# Side-chain swaps in a minibinder against BgtE-5929

The target is BgtE-5929, from Blumeria.

Target sequence: MRLLRLASIIALHGHLVTVSSYNYYRCLSGVRFPKAKIHLLGTQIRNKADGHRIKYIDIEDGMPIYEFDTQVINNVRHLYLIKANLATEALWVMEEINEVRKYCNPT

Starting binder sequence: NPPPSPSEREAIIQRIMRRLRRIRRLMREFAAAAAGDSEDAKERIEFLAEAIKYHLRQLIEQFYELLQ

In silico complex, binder last:
């Protein structure tokens, strides 16, 4: 009983952690990106292993900004950007519409 | 297609002004990196040059949008 109850608690916690850690970055337009995809892109940026799929387009707060996706929604171009702290693993995701950047929220 | 209305032209101008401020900031960063002599300065200068070129191309497209 104790071992089966502990295993059930561990399995439940593992399931809850998996569900709660399965997050998106949701942008104000409703467009979202899986957290795992964003963190993979961040790793590729830090290791310079992106194969030129990711364009360095700006610097802000001493941190580089990379464009990783572009979408056209209702005839408006949406740019999707990562701001990366190259000294840490910190990342920010942004949506740029009409040259105005807004952060996307982890959810 | 009809030319942009006055309010549409003003919106395009505001987008251009935001782009020009970004280009100005990048040029200041370029000048600061060029004044340094670290090994990181060379790589930073190259990235900044590419970012400035990107924004200049976008600026040209915005002027065409304004003039349609």
């Amino acid at each position: 009983m104790r071992l089966l109850r502990l295993a059930s608690i561990i399995a439940l916690h593992g399931h809850l952690v998996t569900v709660s850690s399965y997050n998106y970055y949701r942008c104000l337009s409703g467009v979202r990106f899986p957290k795992a995809k964003i963190h993979l892109l961040g790793t590729q940026i830090r290791n310079k292993a992106d194969g030129h799929r990711i364009k360095y387009i700006d610097i802000e707060d001493g941190m580089p900004i990379y464009e990783f996706d572009t979408q056209v929604i209702n005839n408006v171009r949406h740019l999707y950007l990562i701001k990366a702290n190259l000294a840490t693993e910190a990342l920010w995701v942004m949506e740029e519409i009409n040259e105005v950047r807004k952060y996307c929220n982890p959810t | 297609n009809p030319p942009p209305s006055p309010s549409e032209r003003e919106a395009i101008i505001q987008r251009i002004m935001r782009r020009l401020r970004r280009i100005r900031r990048l040029m200041r960063e370029f000048a600061a990196a060029a004044a340094g002599d670290s090994e990181d300065a060379k790589e930073r200068i190259e990235f900044l040059a590419e970012a400035i070129k990107y924004h200049l191309r976008q600026l040209i497209e915005q002027f065409y949008e304004l003039l349609q």

All structures and outcomes here are computed predictions, untested by experiment.

## E43P and A51V

The first variant combines E43P and A51V in the binder's second helix, and it ranks worse than the starting design. Originally, E43 forms a salt bridge with target K48 and A51 rests against target I57; after the swaps, the binder has no reliable placement. Proline may disturb the helix as well as removing the charge, and valine may crowd a tight space, but their effects cannot be separated. The starting design remains the incumbent.

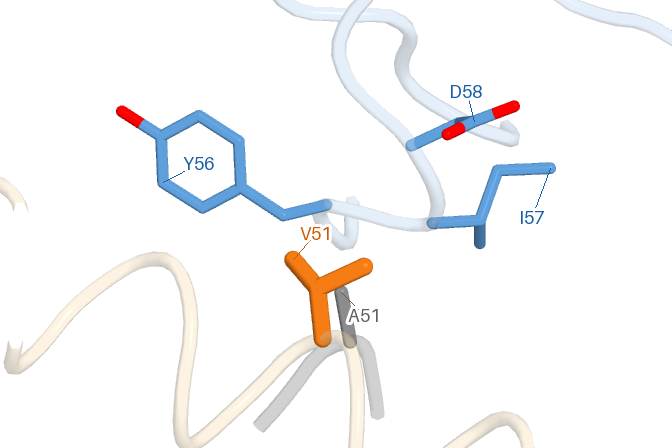
A51V beside target Y56, I57 and D58, with the old side chain in gray, the new one in orange and target residues in blue. In every panel, a dashed line is a polar contact in that particular model; the discussion ignores those that don't recur across predictions.

## Q62L

Q62L, near the end of helix 2, scores above the starting design. Glutamine hydrogen-bonds to target E99, whereas leucine only grazes it, and a salt bridge appears between binder E61 and target R77. That new pair, or leucine's preference for helices, may outweigh the lost bond. This variant becomes the incumbent.

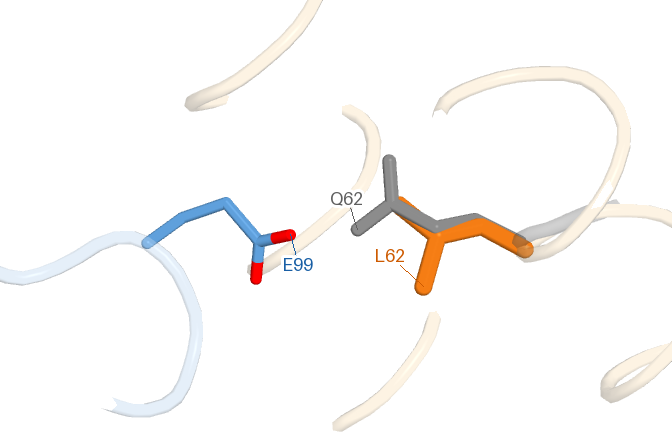
Q62L next to target E99.

## E8Q

With E8Q in helix 1, the ranking is essentially unchanged. Neither glutamate nor glutamine keeps a lasting contact with the target, so this charge probably matters little to the interface. The swap is not kept.

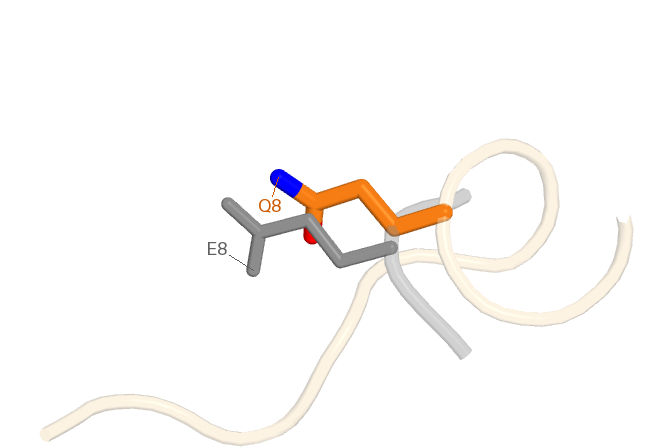
E8Q, with no target residue near enough to draw.

## H55K

H55K in helix 2 is predicted to weaken binding greatly. Histidine hydrogen-bonds to the backbone of target I57, in a strand, and the lysine variant finds no dependable position. A backbone partner demands precise geometry, which the longer, more flexible lysine may fail to supply. H55 stays.

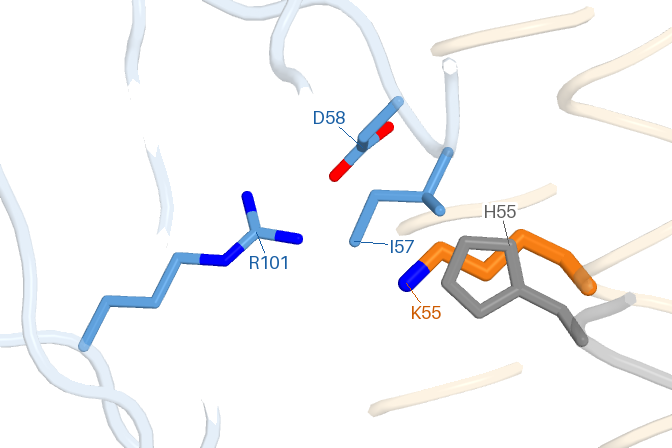
H55K with target I57, D58 and R101.

## Q58K

The helix 2 swap Q58K ranks far worse than the incumbent. Glutamine makes a hydrogen bond with target R77; with lysine, the modelled complex becomes uncertain. Repulsion between two positive side chains is a plausible cause, and the swap is dropped.

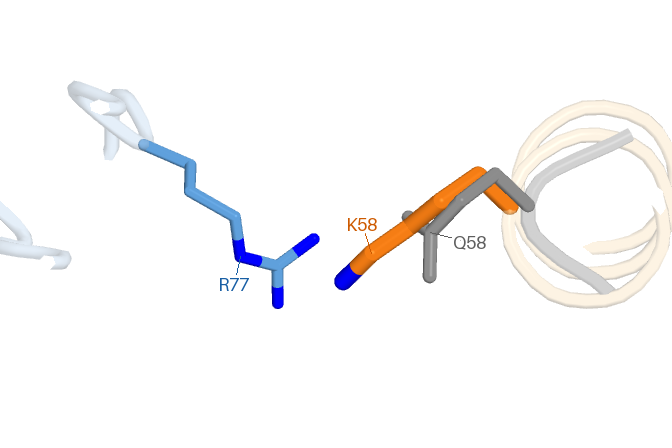
Q58K beside target R77.

## R19H

In helix 1, R19H scores far below the incumbent. Arginine lies against E99, in a target loop, and forms a salt bridge with it. Histidine is shorter and mostly uncharged, which may explain why the variant cannot be placed with confidence. R19 is retained.

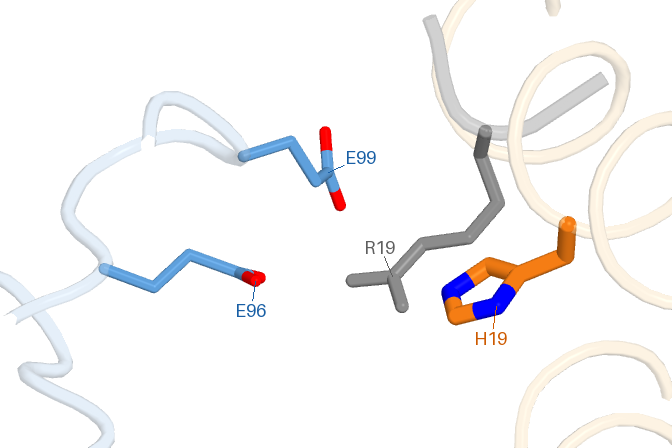
R19H near target E96 and E99.

## R25S and E29Q

Together, R25S and E29Q in helix 1 rank far worse. In the incumbent, R25 pairs with target D58, despite the nearby positive charge of target R101, while E29 leans on target I59. The variant has no convincing docked arrangement and is discarded. Losing the salt bridge looks like the greater chemical change, but neither swap is tested alone.

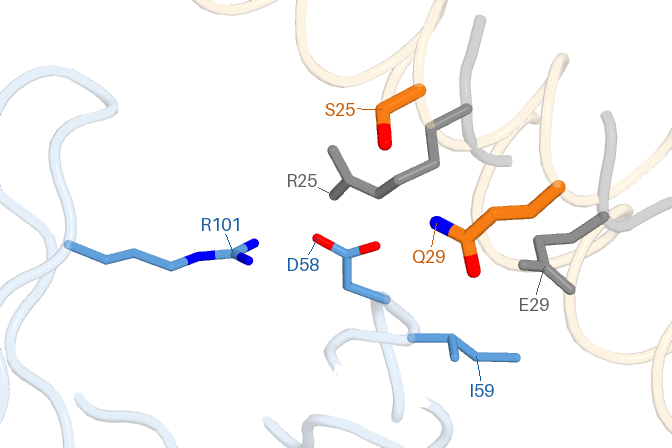
R25S and E29Q with target D58, I59 and R101.

## R19K and R22K

A large loss of binding is predicted for the helix 1 pair R19K and R22K. R19 bridges to target E99, while R22 bridges to target E96, touches E99 and hydrogen-bonds to its backbone. The lysines preserve both charges, yet the binder's placement becomes unreliable. This suggests that at least one position needs arginine's reach or its several hydrogen-bond donors. Both arginines stay.

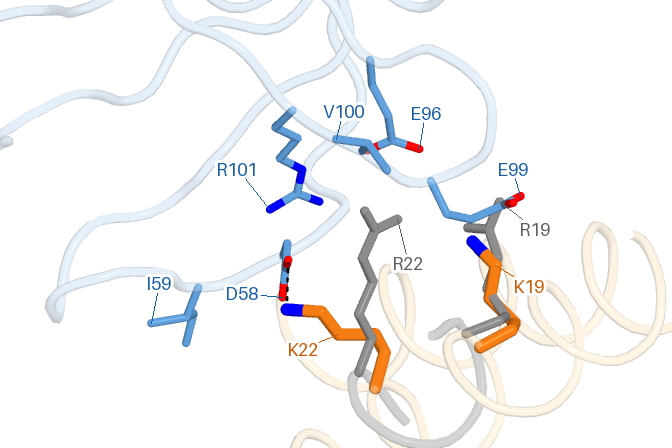
R19K and R22K among target D58, I59, E96, E99, V100 and R101.

## Y54L

Y54L in helix 2 scores below the incumbent. Tyrosine sits against target I57 and hydrogen-bonds to target E67; leucine keeps only the I57 contact. Elsewhere, binder L48 meets target I59, while binder E61 loses its salt bridge to target R77. The added nonpolar contact apparently cannot replace the lost polar ones, and Y54 remains.

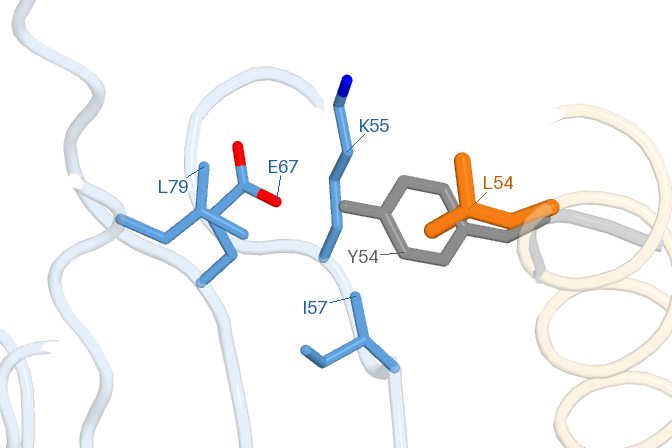
Y54L with target K55, I57, E67 and L79.

## R18F and F47I

Combining R18F in helix 1 with F47I in helix 2 gives a far worse ranking. R18 hydrogen-bonds to the backbone of target N98 and lies along target E99 and V100, while F47 contacts target Y56. The variant lacks a trustworthy binding mode and is set aside. Phenylalanine cannot make arginine's hydrogen bond, though either swap could be responsible.

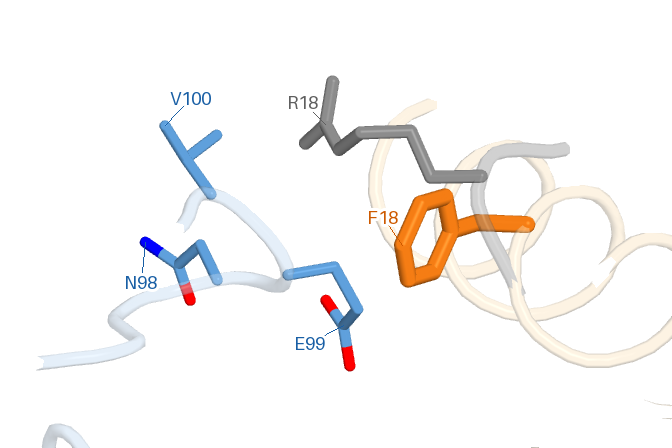
R18F beside target N98, E99 and V100.

## R18Y

On its own, R18Y scores far below the incumbent. Arginine's hold on the target's N98 to V100 stretch gives way to an uncertain complex. Even with a hydroxyl, a rigid ring seems unable to reproduce that mix of packing and backbone bonding. R18 is kept, and its loss could also have been enough to explain the preceding result.

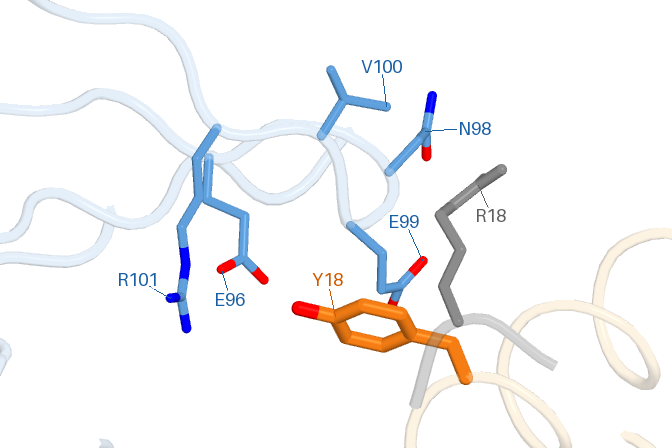
R18Y with target E96, N98, E99, V100 and R101.

## F47N

On its own, F47N scores far above the incumbent. Asparagine rests against target Y56, as phenylalanine does, and binder A51, one helical turn away, now reaches Y56 too. The smaller side chain may let helix 2 settle closer to the target strand, although this modest change in contacts does not fully explain so large a gain. The new incumbent carries F47N and Q62L.

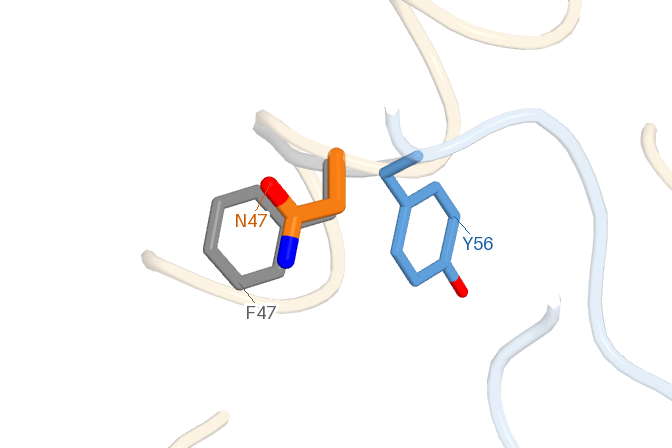
F47N next to target Y56.

## A51G

A51G is predicted to weaken binding sharply. Alanine's methyl group nestles against target Y56 and I57, which glycine hardly reaches. Binder R19 gains a salt bridge to target E96, and binder E43 presses against target K48, but these do not compensate. Glycine probably leaves a gap and makes helix 2 less stable. A51 stays.

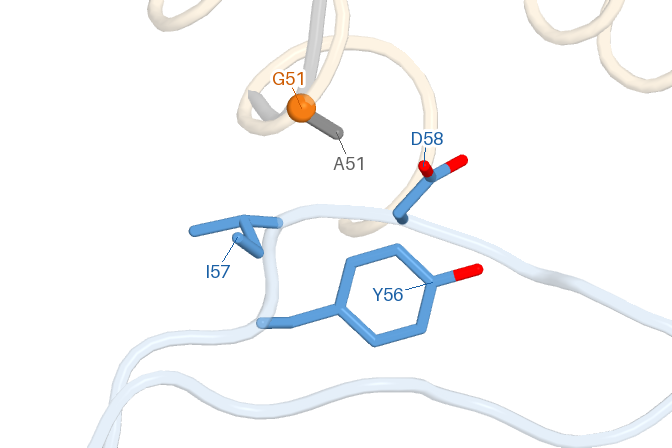
A51G with target Y56, I57 and D58.

## R15Q

The R15Q variant, changed in helix 1, ranks far worse. Arginine lies across target N98 and E99 and forms a salt bridge with the latter; with glutamine, no clear placement emerges. A shorter, neutral side chain seems a poor partner for this acidic loop, and R15 is retained.

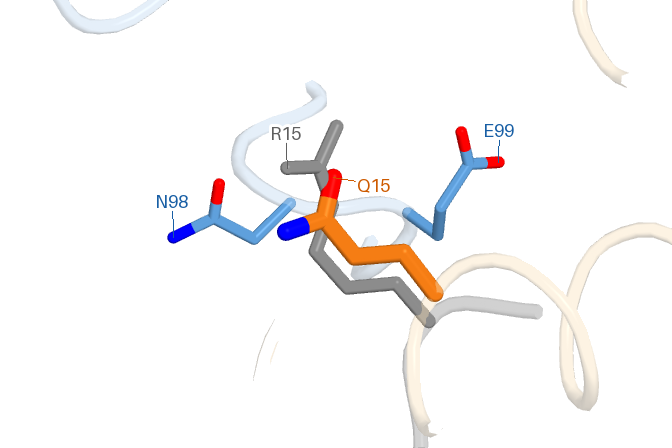
R15Q beside target N98 and E99.

## R22W

Weaker binding is predicted for R22W in helix 1. In this incumbent, R22 bridges to target D58 and E96 and hydrogen-bonds to the backbone of target E99. Tryptophan lies against target E96, E99 and R101 without those bonds, while binder R19 picks up a bridge to E96. The swap removes a positive charge close to R101, but arginine's polar contacts appear to be worth more. The incumbent stands.

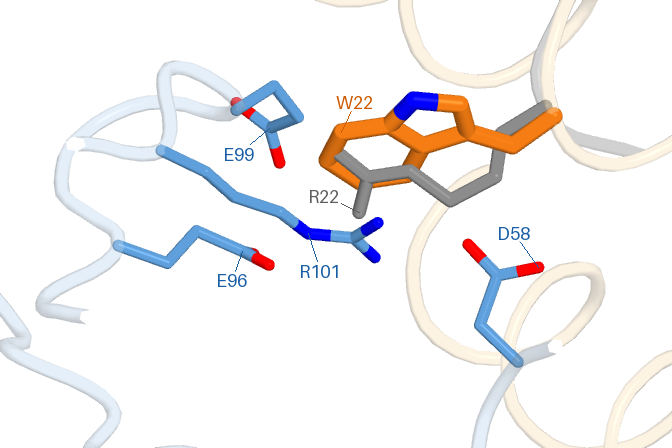
R22W among target D58, E96, E99 and R101.

## Y54Q

Y54Q scores far below the incumbent. Here the tyrosine contacts target K55 and I57 while bonding to target E67, and replacing it leaves the binder's position in doubt. Glutamine can form hydrogen bonds but offers little nonpolar surface. Since leucine stays docked in an earlier background, packing may be the more basic need at this site. Y54 is kept.

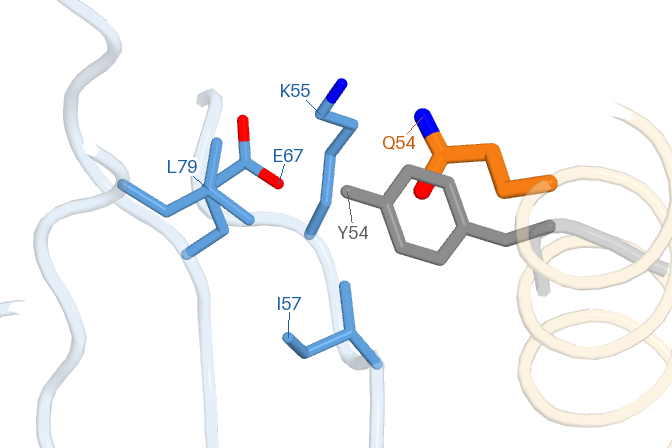
Y54Q with target K55, I57, E67 and L79.

## R18N and N47W

The variant with R18N and N47W ranks far worse. R18's backbone bond to target N98 and N47's contact with target Y56 are replaced by a complex too uncertain to interpret. Asparagine may be too short at binder position 18, tryptophan too bulky at 47, or both. Neither swap is carried forward.

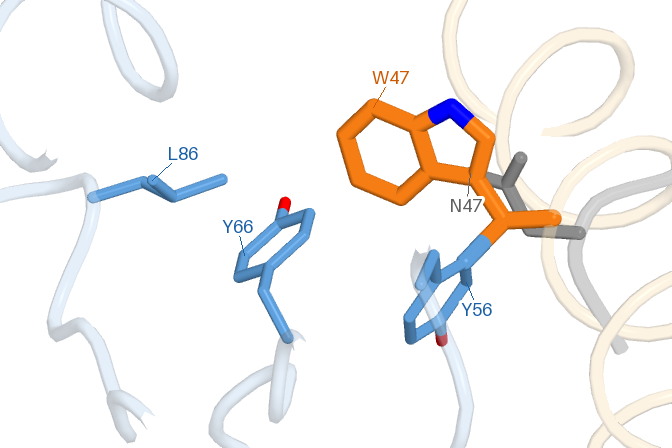
N47W near target Y56, Y66 and L86.

## R44L and Q58M

Together, R44L and Q58M in helix 2 are predicted to strengthen binding. R44 has no persistent target contact, whereas leucine brushes target Y56 and I59. Methionine trades glutamine's hydrogen bond to target R77 for a faint touch, so that bond appears dispensable, consistent with charge being the trouble in Q58K. Such light contacts do not clearly explain the gain, and neither swap can be credited alone. Both are kept.

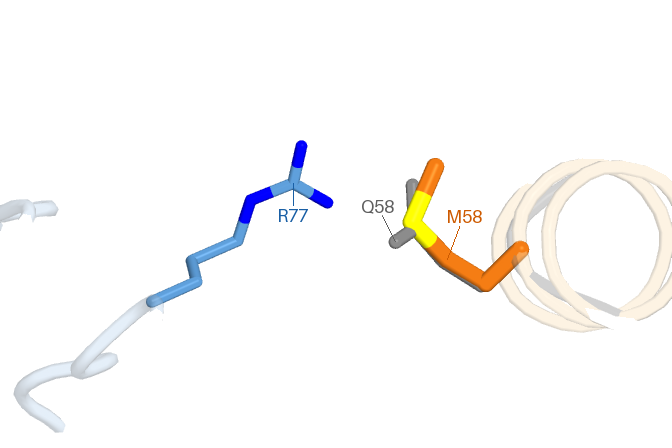
Q58M beside target R77.

## The resulting design

The best design overall carries R44L, F47N, Q58M and Q62L. It ranks far better than the start, and its interface is predicted with confidence.

Final binder sequence: NPPPSPSEREAIIQRIMRRLRRIRRLMREFAAAAAGDSEDAKELIENLAEAIKYHLRMLIELFYELLQ

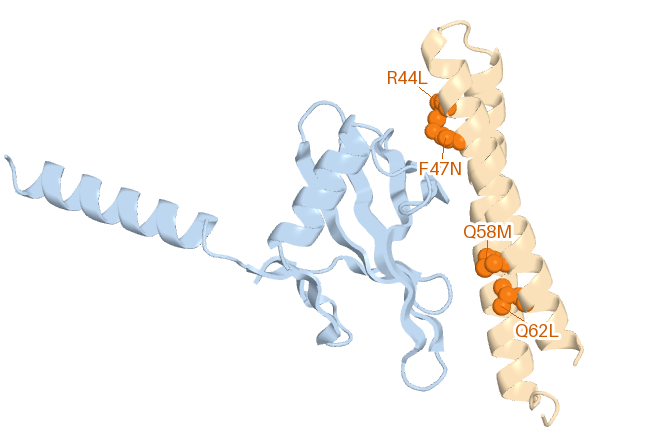
The whole final complex, with the target in pale blue, the binder in pale orange and side chains that differ from the start as orange spheres.

## What this target wants from a binder

On helix 1, the predictions favor a row of arginines facing acidic side chains and exposed backbone. Binder R15 and R19 pair with target E99, R22 with target E96, and R25 with target D58. Binder R18, R22 and R25 also bond to the backbone of target N98, E99 and I59, respectively. Every variant that replaces one of these arginines ranks worse, even with lysines at 19 and 22, although R25 is tested only alongside another swap.

On helix 2, they favor a close fit to the target strand from K55 to I57. The binder does best with asparagine at 47, alanine at 51, a tyrosine at 54 that both packs and bonds to target E67, and a histidine at 55 that bonds to the backbone. Binder E43 and E61 flank this patch with salt bridges to target K48 and R77. Nonpolar side chains are favored at the lightly touching positions: leucine at 62, and leucine at 44 together with methionine at 58.

The predictions argue against giving the binder aromatic rings in place of its arginines, glycine at 51, leucine or glutamine at 54, or lysine at 55 or 58.